The target is a TonB-dependent receptor from Aquimarina, and the sequence here may cover just one domain of it.

Target sequence: MGATIRGKIVDQKSKQPVKEAAITLTITGMTRLVDIAQVTDDFGSFLWNDLEPGAYDILIMAGGYTNRKISILLNTNEEQEIFIELF

The site consists mainly of strands and adjoining loops, where hydrophobic side chains mix with threonines and a neighbouring arginine and lysine. The binder is an antibody Fv, with residues labelled heavy or light and numbered sequentially along each chain.

Starting design: VH: EVQLVQSGAEVKKPGASVKVSCKASGYTFTRYTMHWVRQAPGQGLEWIGGIIPALNQPYYRRKFQGRVTMTADTSTSTVYMELSSLRSEDTAVYYCARGPELNVPTSIYFEYWGQGTLVTVSS VL: DVQVTQSPSSLSASVGDRVTITCRSSQSSGFLGFNGSASWYLHKPGKAPQLLIYDTSNRASGVPDRFSGSGSGTDFTLTISSLQPEDFATYYCLQDWGDILTFGQGTKVEIK

Predicted complex (target, then binder):
């Protein structure tokens, strides 16, 4: 039981999925990974489940794109759905 | 209109503590992070740390770990920064600045700043 | 900690001059290999800093188009295409390294 982050990453101009983007999840203010890093699938999608409530940073790195960081506040058992455009 | 209003100037002796407040208005206080930045005379800007007010959860630059305490009071939309064991090098203008909106993909930048609080540490 | 160095530390210029300020970090990547973006601030004595550029190249609301930003990785640039009287100030870059934020030491732009 826990909170969930799900997301989809697309190219800002073409709207096509950004495949194989590296995504890491850390607790905000800490230098420790919550879980192993992920890579977006063929649909540009990623998912973390069973998360404790709290604040997290998502770091997104994909070749040819500007890196992004998103700070997420998760409440108990909350599902956050995040749509990200890279440019 | 977003406003960040800070407490007034302080004069302290070495070894004392100071607590500066930053009252926010004009936006949903719990949807954003808040940060503290200082500038010593003749020096540049220095980031001290930030806080997630919704969780009262601070994080600090390593240099300040152990001397700084940041807290948030959501009932008054106010953030506090306390700096202990003051030295003359801590003489600076201290600013609060609103950080990024939570749950939105945005970089960290500071569009809204408090007016600054001068803290003078002299023996 | 990562250090961020601005170049030059100061400069003298005339109204109408093109001014270029660079911001470079002491390492090639931050936490977990992350290379963030930069933001740029104008700071005058007695006033709070003013945001000019965010996300490396985006002008903040109300900022004139003579200000532009560029860069990637460890190297970022602020350009003022034609310096105006109100632009004499100290400029700071801010870089996000994933877990910490670091300001450059500042660049003072003075009237020649």
């Amino acid at each position: 039981m826990g909170a969930t982050i799900r997301g989809k990453i697309v190219d800002q101009k073409s709207k096509q999925p950004v495949k194989e983007a590296a995504i890491t999840l850390t607790i905000t203010g800490m230098t420790r990974l919550v879980d192993i890093a992920q890579v977006t699938d063929d649909f540009g999608s990623f998912l973390w489940n069973d998360l404790e409530p709290g604040a997290y940073d998502i770091l997104i790195m994909a070749g040819g794109y500007t890196n992004r960081k998103i700070s997420i506040l998760l409440n108990t058992n909350e599902e956050q759905e995040i749509f990200i455009e890279l440019f | 209109e977003v406003q960040l209003v800070q407490s007034g100037a302080e004069v302290k002796k070495p070894g004392a503590s100071v607590k500066v407040s930053c009252k926010a208005s004009g936006y949903t206080f719990t949807r954003y992070t808040m940060h503290w930045v200082r500038q010593a005379p003749g020096q540049g800007l220095e980031w001290i740390g930030g806080i997630i007010p919704a969780l009262n959860q601070p994080y600090y630059r390593r240099k300040f770990q152990g001397r700084v305490t940041m807290t948030a009071d959501t009932s008054t939309s106010t953030v506090y920064m306390e700096l202990s064991s003051l030295r003359s090098e801590d003489t600076a203008v201290y600013y609060c600045a609103r950080g990024p909106e939570l749950n939105v993909p945005t970089s960290i930048y500071f569009e809204y700043w408090g007016q600054g609080t001068l803290v003078t540490v002299s023996s | 900690d990562v250090q961020v160095t601005q170049s030059p530390s100061s400069l003298s210029a005339s109204v109408g001059d093109r001014v270029t300020i660079t911001c470079r970090s002491s390492q090639s990547s931050g936490f977990l290999g992350f290379n963030g973006s930069a933001s740029w601030y104008l700071h005058k004595p007695g006033k709070a800093p003013q945001l000019l550029i965010y996300d490396t190249s985006n002008r903040a609301s109300g900022v004139p188009d003579r200000f532009s930003g560029s860069g990637s990785g460890t190297d970022f640039t602020l350009t003022i295409s034609s310096l105006q009287p109100e632009d004499f100030a100290t400029y700071y870059c801010l870089q996000d390294w994933g877990d910490i934020l670091t300001f450059g030491q500042g660049t003072k732009v003075e009237i020649k």

All structures and binding outcomes here are computed predictions, not measurements. Each step makes substitutions in the parent, the best design so far, and is judged against it.

## Step 1: light 32

What does light L32→P in CDR-L1 do?

Result: It is predicted to diminish binding and is dropped. The leucine rests against target T24 and L33, whereas the proline variant cannot be placed reliably. Proline may remove that packing or distort the loop.

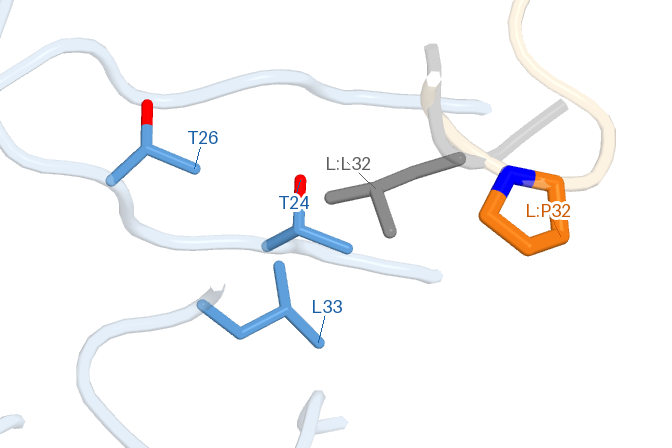
Light L32→P near target T24, T26 and L33, with the old side chain gray, the new one orange and target residues blue. Dashes in these pictures mark polar contacts in a single prediction; the text goes by what most predictions agree on, which may be fewer bonds.

## Step 2: heavy 33 and 106

How do heavy T33→I in CDR-H1 and T106→E in CDR-H3 fare together?

Result: The variant is expected to be a much stronger binder and becomes the parent. Heavy 33, previously without steady contact, now grazes target T28 and S71. Heavy 106 only brushes target R68 and K69 before and after, but its new negative charge plausibly complements them.

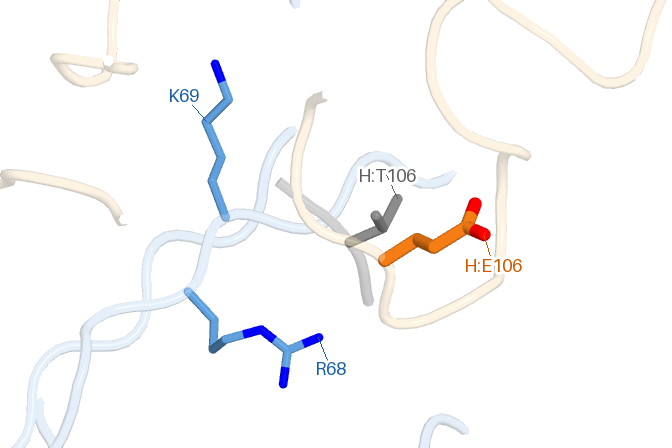
Heavy T106→E beside target R68 and K69.

## Step 3: light 32 and 33

What if light L32→P comes with G33→F in CDR-L1?

Result: This design is predicted to bind far more weakly, so the parent stays. Originally the leucine meets target T24 and the glycine skims target M61; the variant has no dependable bound arrangement. Both substitutions restrict the backbone, which may disrupt the loop.

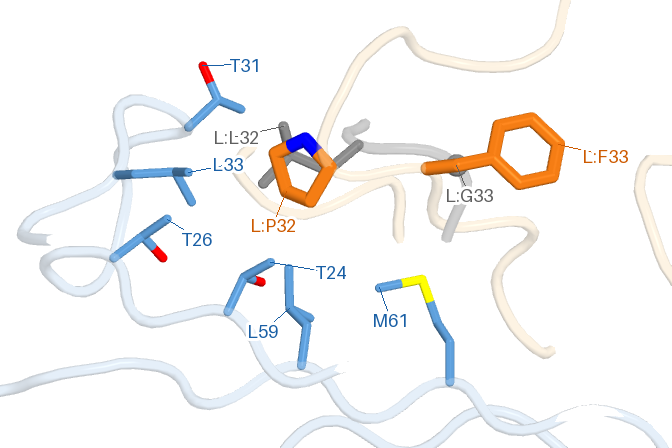
Light L32→P and G33→F near target T24, L33 and M61.

## Step 4: heavy 103 and 104

What follows from heavy N103→V and V104→M in CDR-H3?

Result: Predicted binding diminishes sharply, and neither is kept. Heavy N103 pairs backbones with target S71, hydrogen-bonds to the L73 backbone and lies against I72, L73 and Q80. Heavy V104 hardly reaches target I70. The variant's placement is uncertain; losing the well-connected asparagine is the likelier cause, though it is not tested alone.

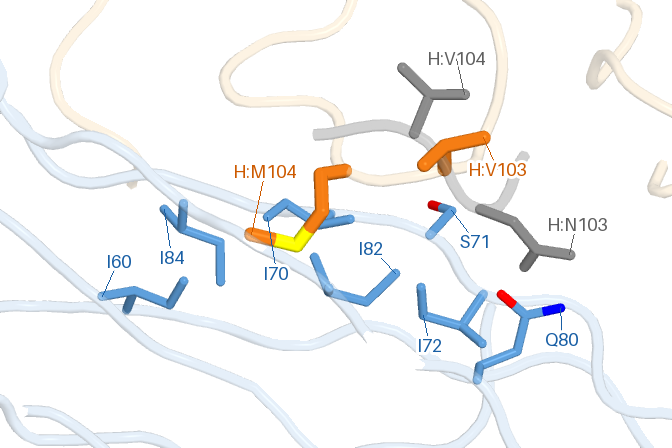
Heavy N103→V and V104→M, overlaid on the parent's pose, near target I70, S71, I72 and Q80.

## Step 5: heavy 106

What happens with heavy E106→T in CDR-H3?

Result: The reversal is expected to give a much weaker binder, so glutamate stays. Threonine gains a backbone hydrogen bond with target K69, while heavy N103 loses its packing against target L73. This isolates heavy E106 as valuable despite its slight contact, probably through attraction to target R68 and K69.

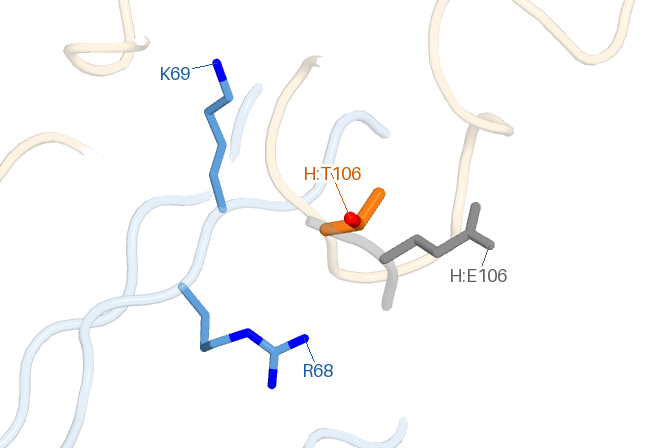
Heavy E106→T beside target R68 and K69.

## Step 6: heavy 55 and light 31

How does the parent respond to heavy L55→D in CDR-H2 and light F31→A in CDR-L1?

Result: The pair is predicted to diminish binding greatly and is discarded. In the parent, the leucine covers target G54, A55 and L73, and the phenylalanine meets target T26 and T31. No reliable complex emerges for the variant, perhaps because a charge is costly to bury on a hydrophobic patch.

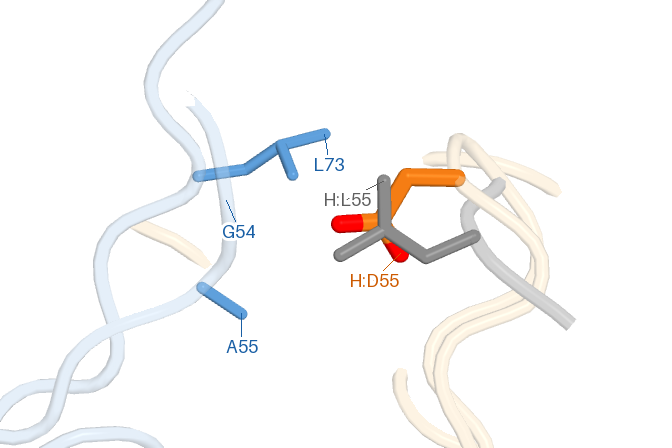
Heavy L55→D near target G54, A55 and L73.

## Step 7: light 37

What is the effect of light S37→P in CDR-L1?

Result: It is predicted to boost binding and is carried forward. Serine only grazes target T66, while proline settles against it. The ring likely adds nonpolar contact and may steady the loop.

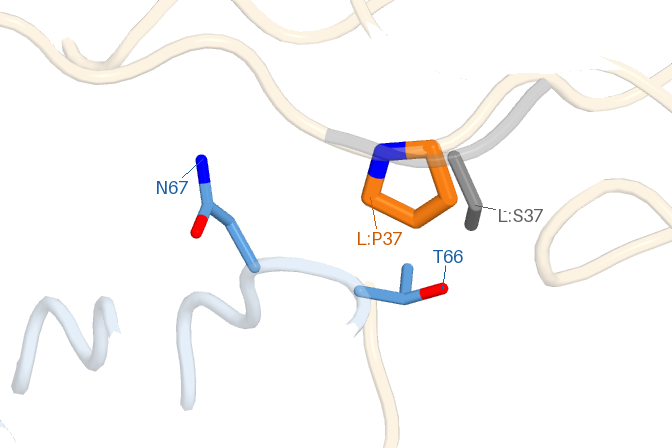
Light S37→P beside target T66 and N67.

## Step 8: heavy 33 and 107

What do heavy I33→N in CDR-H1 and S107→F in CDR-H3 do?

Result: A much weaker binder is expected, and the parent stands. Heavy 33 loses its faint contact with target T28 and S71. Phenylalanine presses on target R68, which serine only brushed. That added contact does not explain the decline, and either substitution could be responsible.

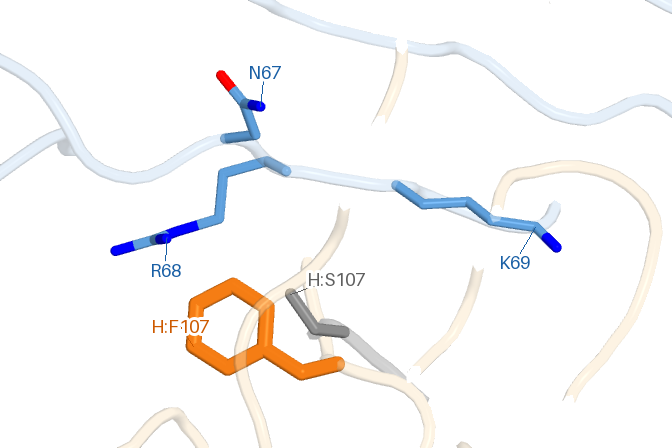
Heavy S107→F near target N67, R68 and K69.

## Step 9: heavy 104 and light 31

How about heavy V104→F in CDR-H3 with light F31→N in CDR-L1?

Result: Predicted binding is essentially unchanged, and neither is adopted. Heavy 104 remains at the fringe of target I70, S71 and I82. Light 31 gives up its packing against target T26 and T31, while light L32 trades target L33 for T31. The light F31 ring seems dispensable, unless the other substitution compensates.

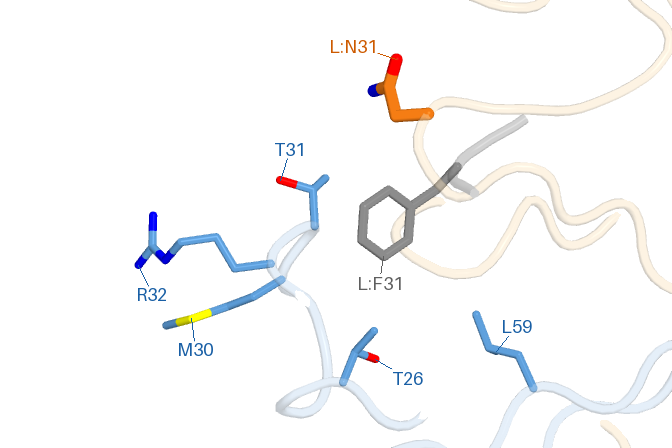
Light F31→N near target T26, T31 and L59.

## Step 10: heavy 57 and light 35

What comes of heavy Q57→T in CDR-H2 and light N35→A in CDR-L1?

Result: The variant is expected to bind about as well, so the parent remains. Heavy 57 loses marginal contact with target I27 and T28. Light 35 loses one hydrogen bond to target N67 but keeps the one from its backbone, suggesting that its side chain matters little.

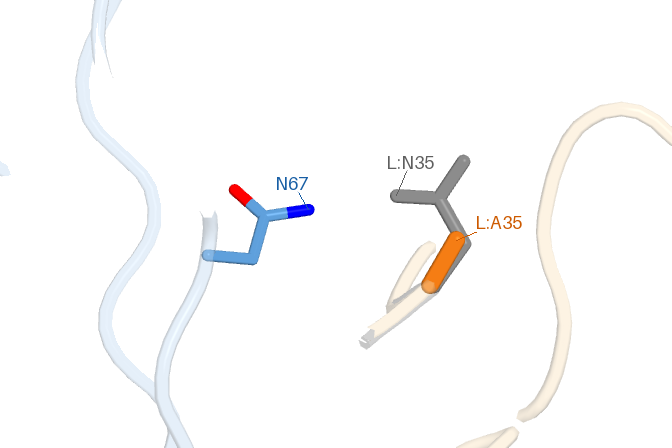
Light N35→A beside target N67.

## Step 11: heavy 52 and 103

Where do heavy I52→F in CDR-H2 and N103→Y in CDR-H3 lead?

Result: The design is predicted to bind much more weakly and is set aside. Heavy 52 keeps target A55 but exchanges T28 for S71 and L73, while tyrosine preserves the asparagine's contacts. Elsewhere, heavy P105 loses its hydrogen bond to target R68, and light F34 and D55 lose packing against target K69 and F87, respectively. The added bulk may shift the whole fit.

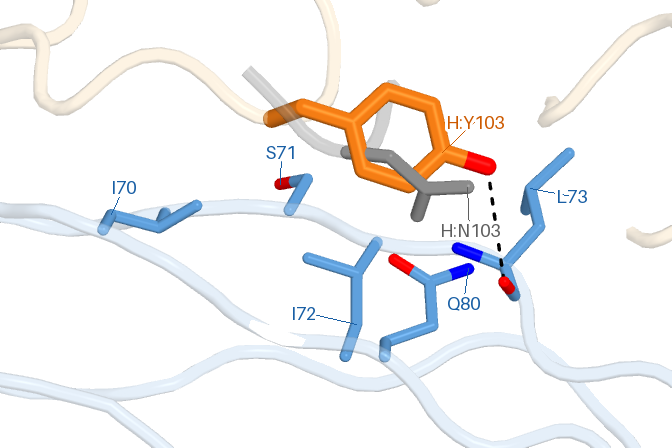
Heavy N103→Y near target S71, I72, L73 and Q80.

## Step 12: heavy 103 and light 98

What if heavy N103→L in CDR-H3 joins light G98→F in CDR-L3?

Result: Together they are predicted to diminish binding severely, and both are dropped. The parent's asparagine grips the target strand at S71 to L73, and its glycine backbone hydrogen-bonds to target K69. The variant cannot be positioned with confidence; lost polarity or crowding could each contribute.

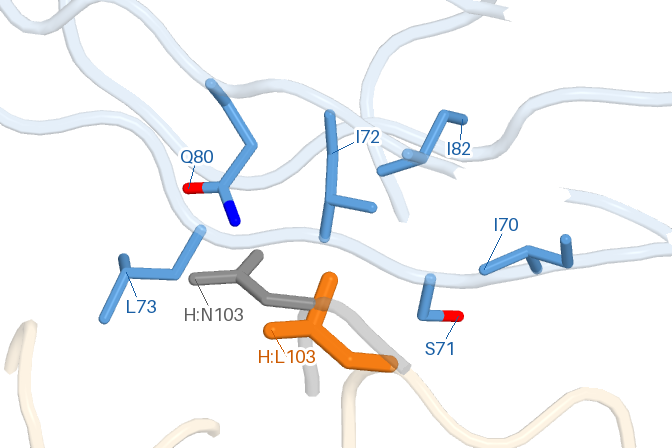
Heavy N103→L near target S71, I72, L73 and Q80.

## Step 13: heavy 107 and light 31

How do heavy S107→E in CDR-H3 and light F31→W in CDR-L1 compare with the parent?

Result: They are expected to make a weaker binder and are not kept. Glutamate turns a glancing contact with target R68 into packing and a salt bridge, and tryptophan retains target T26 and T31. Light D55 loses target F87, but the contacts offer no clear explanation.

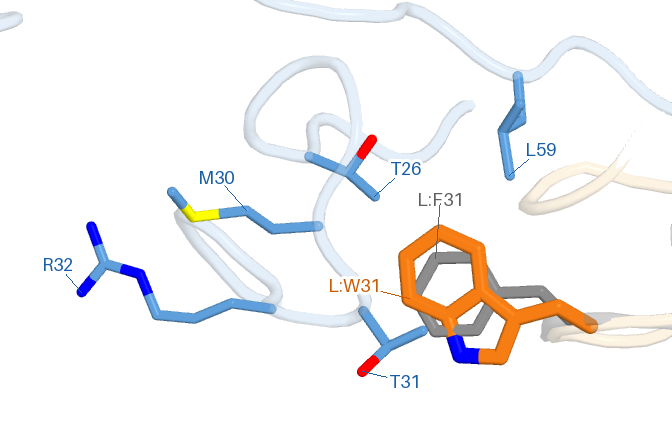
Light F31→W near target T26, T31 and L59.

## Step 14: heavy 103 and 105

What does heavy N103→Y do alongside P105→I in CDR-H3?

Result: Far weaker binding is predicted, leaving the parent in place. Tyrosine meets target L73 and Q80 but lacks the asparagine's hydrogen bonds. Isoleucine loses proline's backbone bond to target R68 and its packing against I82 and I84. Since tyrosine keeps the strand bonds in step 11, proline may help hold this loop in register.

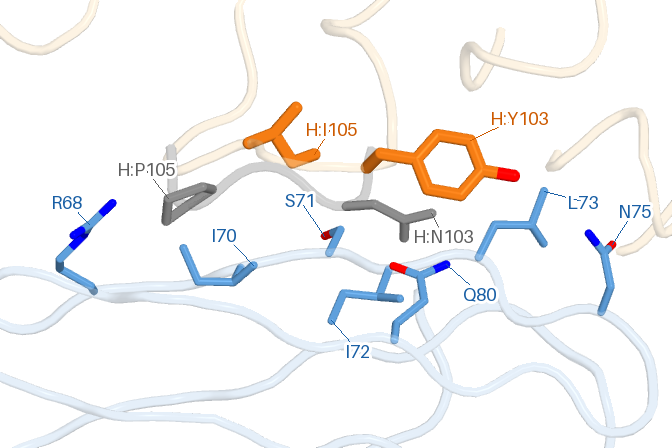
Heavy N103→Y and P105→I near target R68, S71, L73 and Q80.

## Step 15: heavy 52 and light 35

What happens with heavy I52→V in CDR-H2 and light N35→G in CDR-L1?

Result: This variant is predicted to bind more tightly and becomes the parent. Valine still meets target T28 and A55, and glycine keeps only the backbone bond to target N67. Light F31 gains target L59, while light L32 loses target L33. Smaller residues may let the loops settle, though neither can be credited alone.

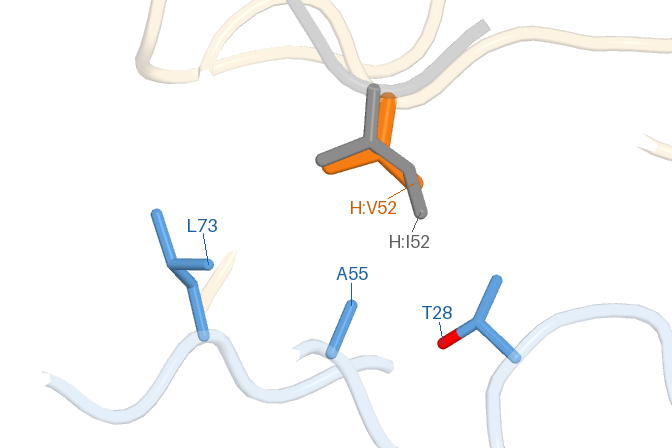
Heavy I52→V near target T28, A55 and L73.

## Step 16: heavy 59 and light 96

How do heavy Y59→V in CDR-H2 and light D96→Y in CDR-L3 fare?

Result: The design is expected to be a far weaker binder and is discarded. Heavy Y59 lies over target T28 and G29, and light D96 forms a salt bridge with target K69. The variant finds no convincing placement, plausibly from losing the ring, the charge or both.

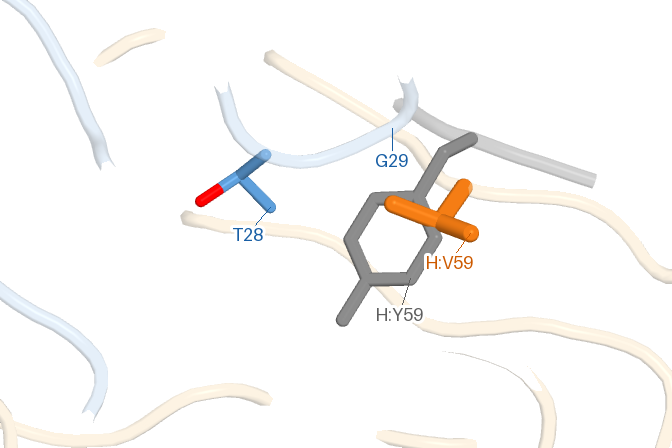
Heavy Y59→V beside target T28 and G29.

## Step 17: light 37

What does light P37→T in CDR-L1 change?

Result: It is predicted to diminish binding greatly, so proline stays. Threonine only skims target T66. Heavy S107 also loses a hydrogen bond to target R68, and light F31 loses packing against target T26. With serine and threonine both trailing proline, the rigid ring probably supports the wider interface.

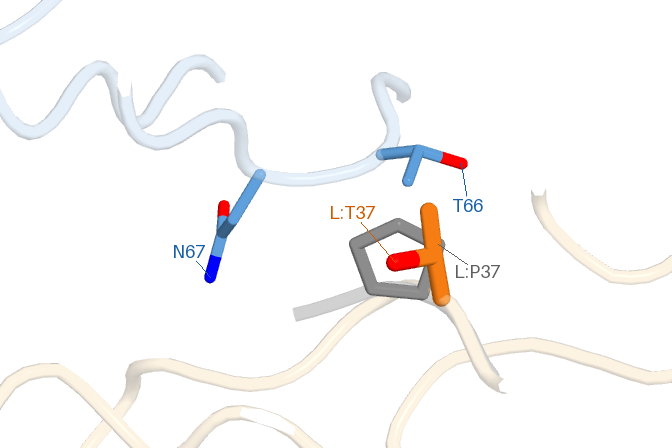
Light P37→T beside target T66 and N67.

## Step 18: heavy 106 and 107

What follows from heavy E106→Y and S107→Y in CDR-H3?

Result: The variant is predicted to bind much more weakly and is not adopted. Replacing slight contacts and a hydrogen bond to target R68, the tyrosines pack and hydrogen-bond along target T66 to S71. However, heavy N103 loses packing against target L73 and Q80, and heavy P105 against target I82. These losses and the missing charge may outweigh the gains.

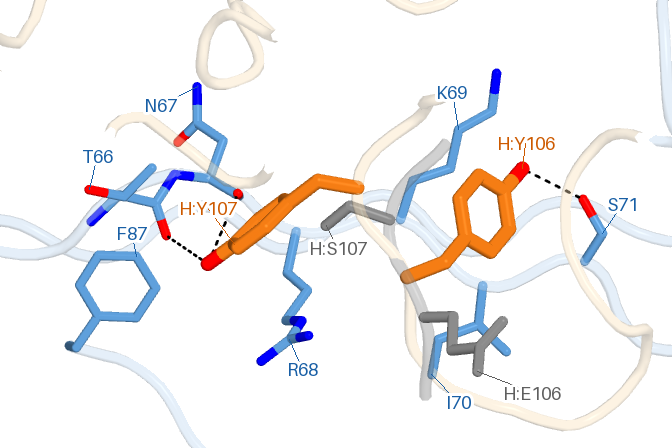
Heavy E106→Y and S107→Y near target T66 to S71 and F87.

## The resulting design

The best design comes from step 15 and is expected to be a much stronger binder than the start. It carries heavy T33→I, I52→V and T106→E, with light N35→G and S37→P.

Final design: VH: EVQLVQSGAEVKKPGASVKVSCKASGYTFTRYIMHWVRQAPGQGLEWIGGIVPALNQPYYRRKFQGRVTMTADTSTSTVYMELSSLRSEDTAVYYCARGPELNVPESIYFEYWGQGTLVTVSS VL: DVQVTQSPSSLSASVGDRVTITCRSSQSSGFLGFGGPASWYLHKPGKAPQLLIYDTSNRASGVPDRFSGSGSGTDFTLTISSLQPEDFATYYCLQDWGDILTFGQGTKVEIK

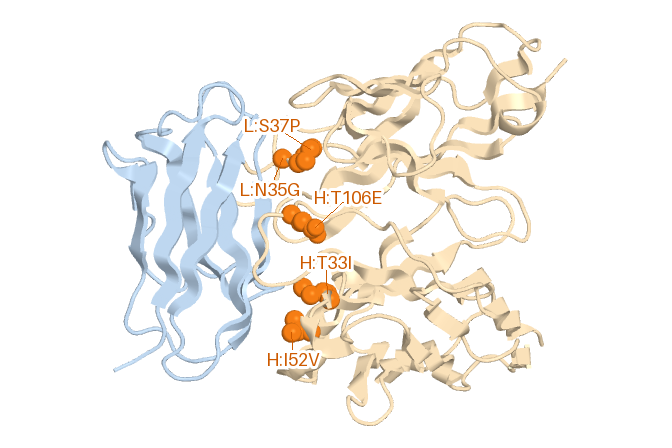
The final complex, with the target pale blue, the binder pale orange and side chains that differ from the start as orange spheres.

## What this target wants

The predictions favor acidic residues near target R68 and K69, at heavy E106 and light D96, and proline at light 37 against target T66. Single substitutions support heavy E106 and light P37, and favor leucine over proline at light 32. The other preferences rest on paired substitutions or modelled contacts.

Along the target strand from R68 to L73, the favored design uses heavy N103 and P105 for hydrogen bonds and packing. Heavy L55 and L102 supply nonpolar contact around target L73, while heavy Y59 and light F34 provide aromatic surfaces. Small residues appear to suit heavy 52 and 107 and light 35 and 98.

The predictions argue against bulk at those small positions, a charge at heavy 55, replacing heavy N103, and removing either acid. Extra contacts alone do not ensure tighter predicted binding.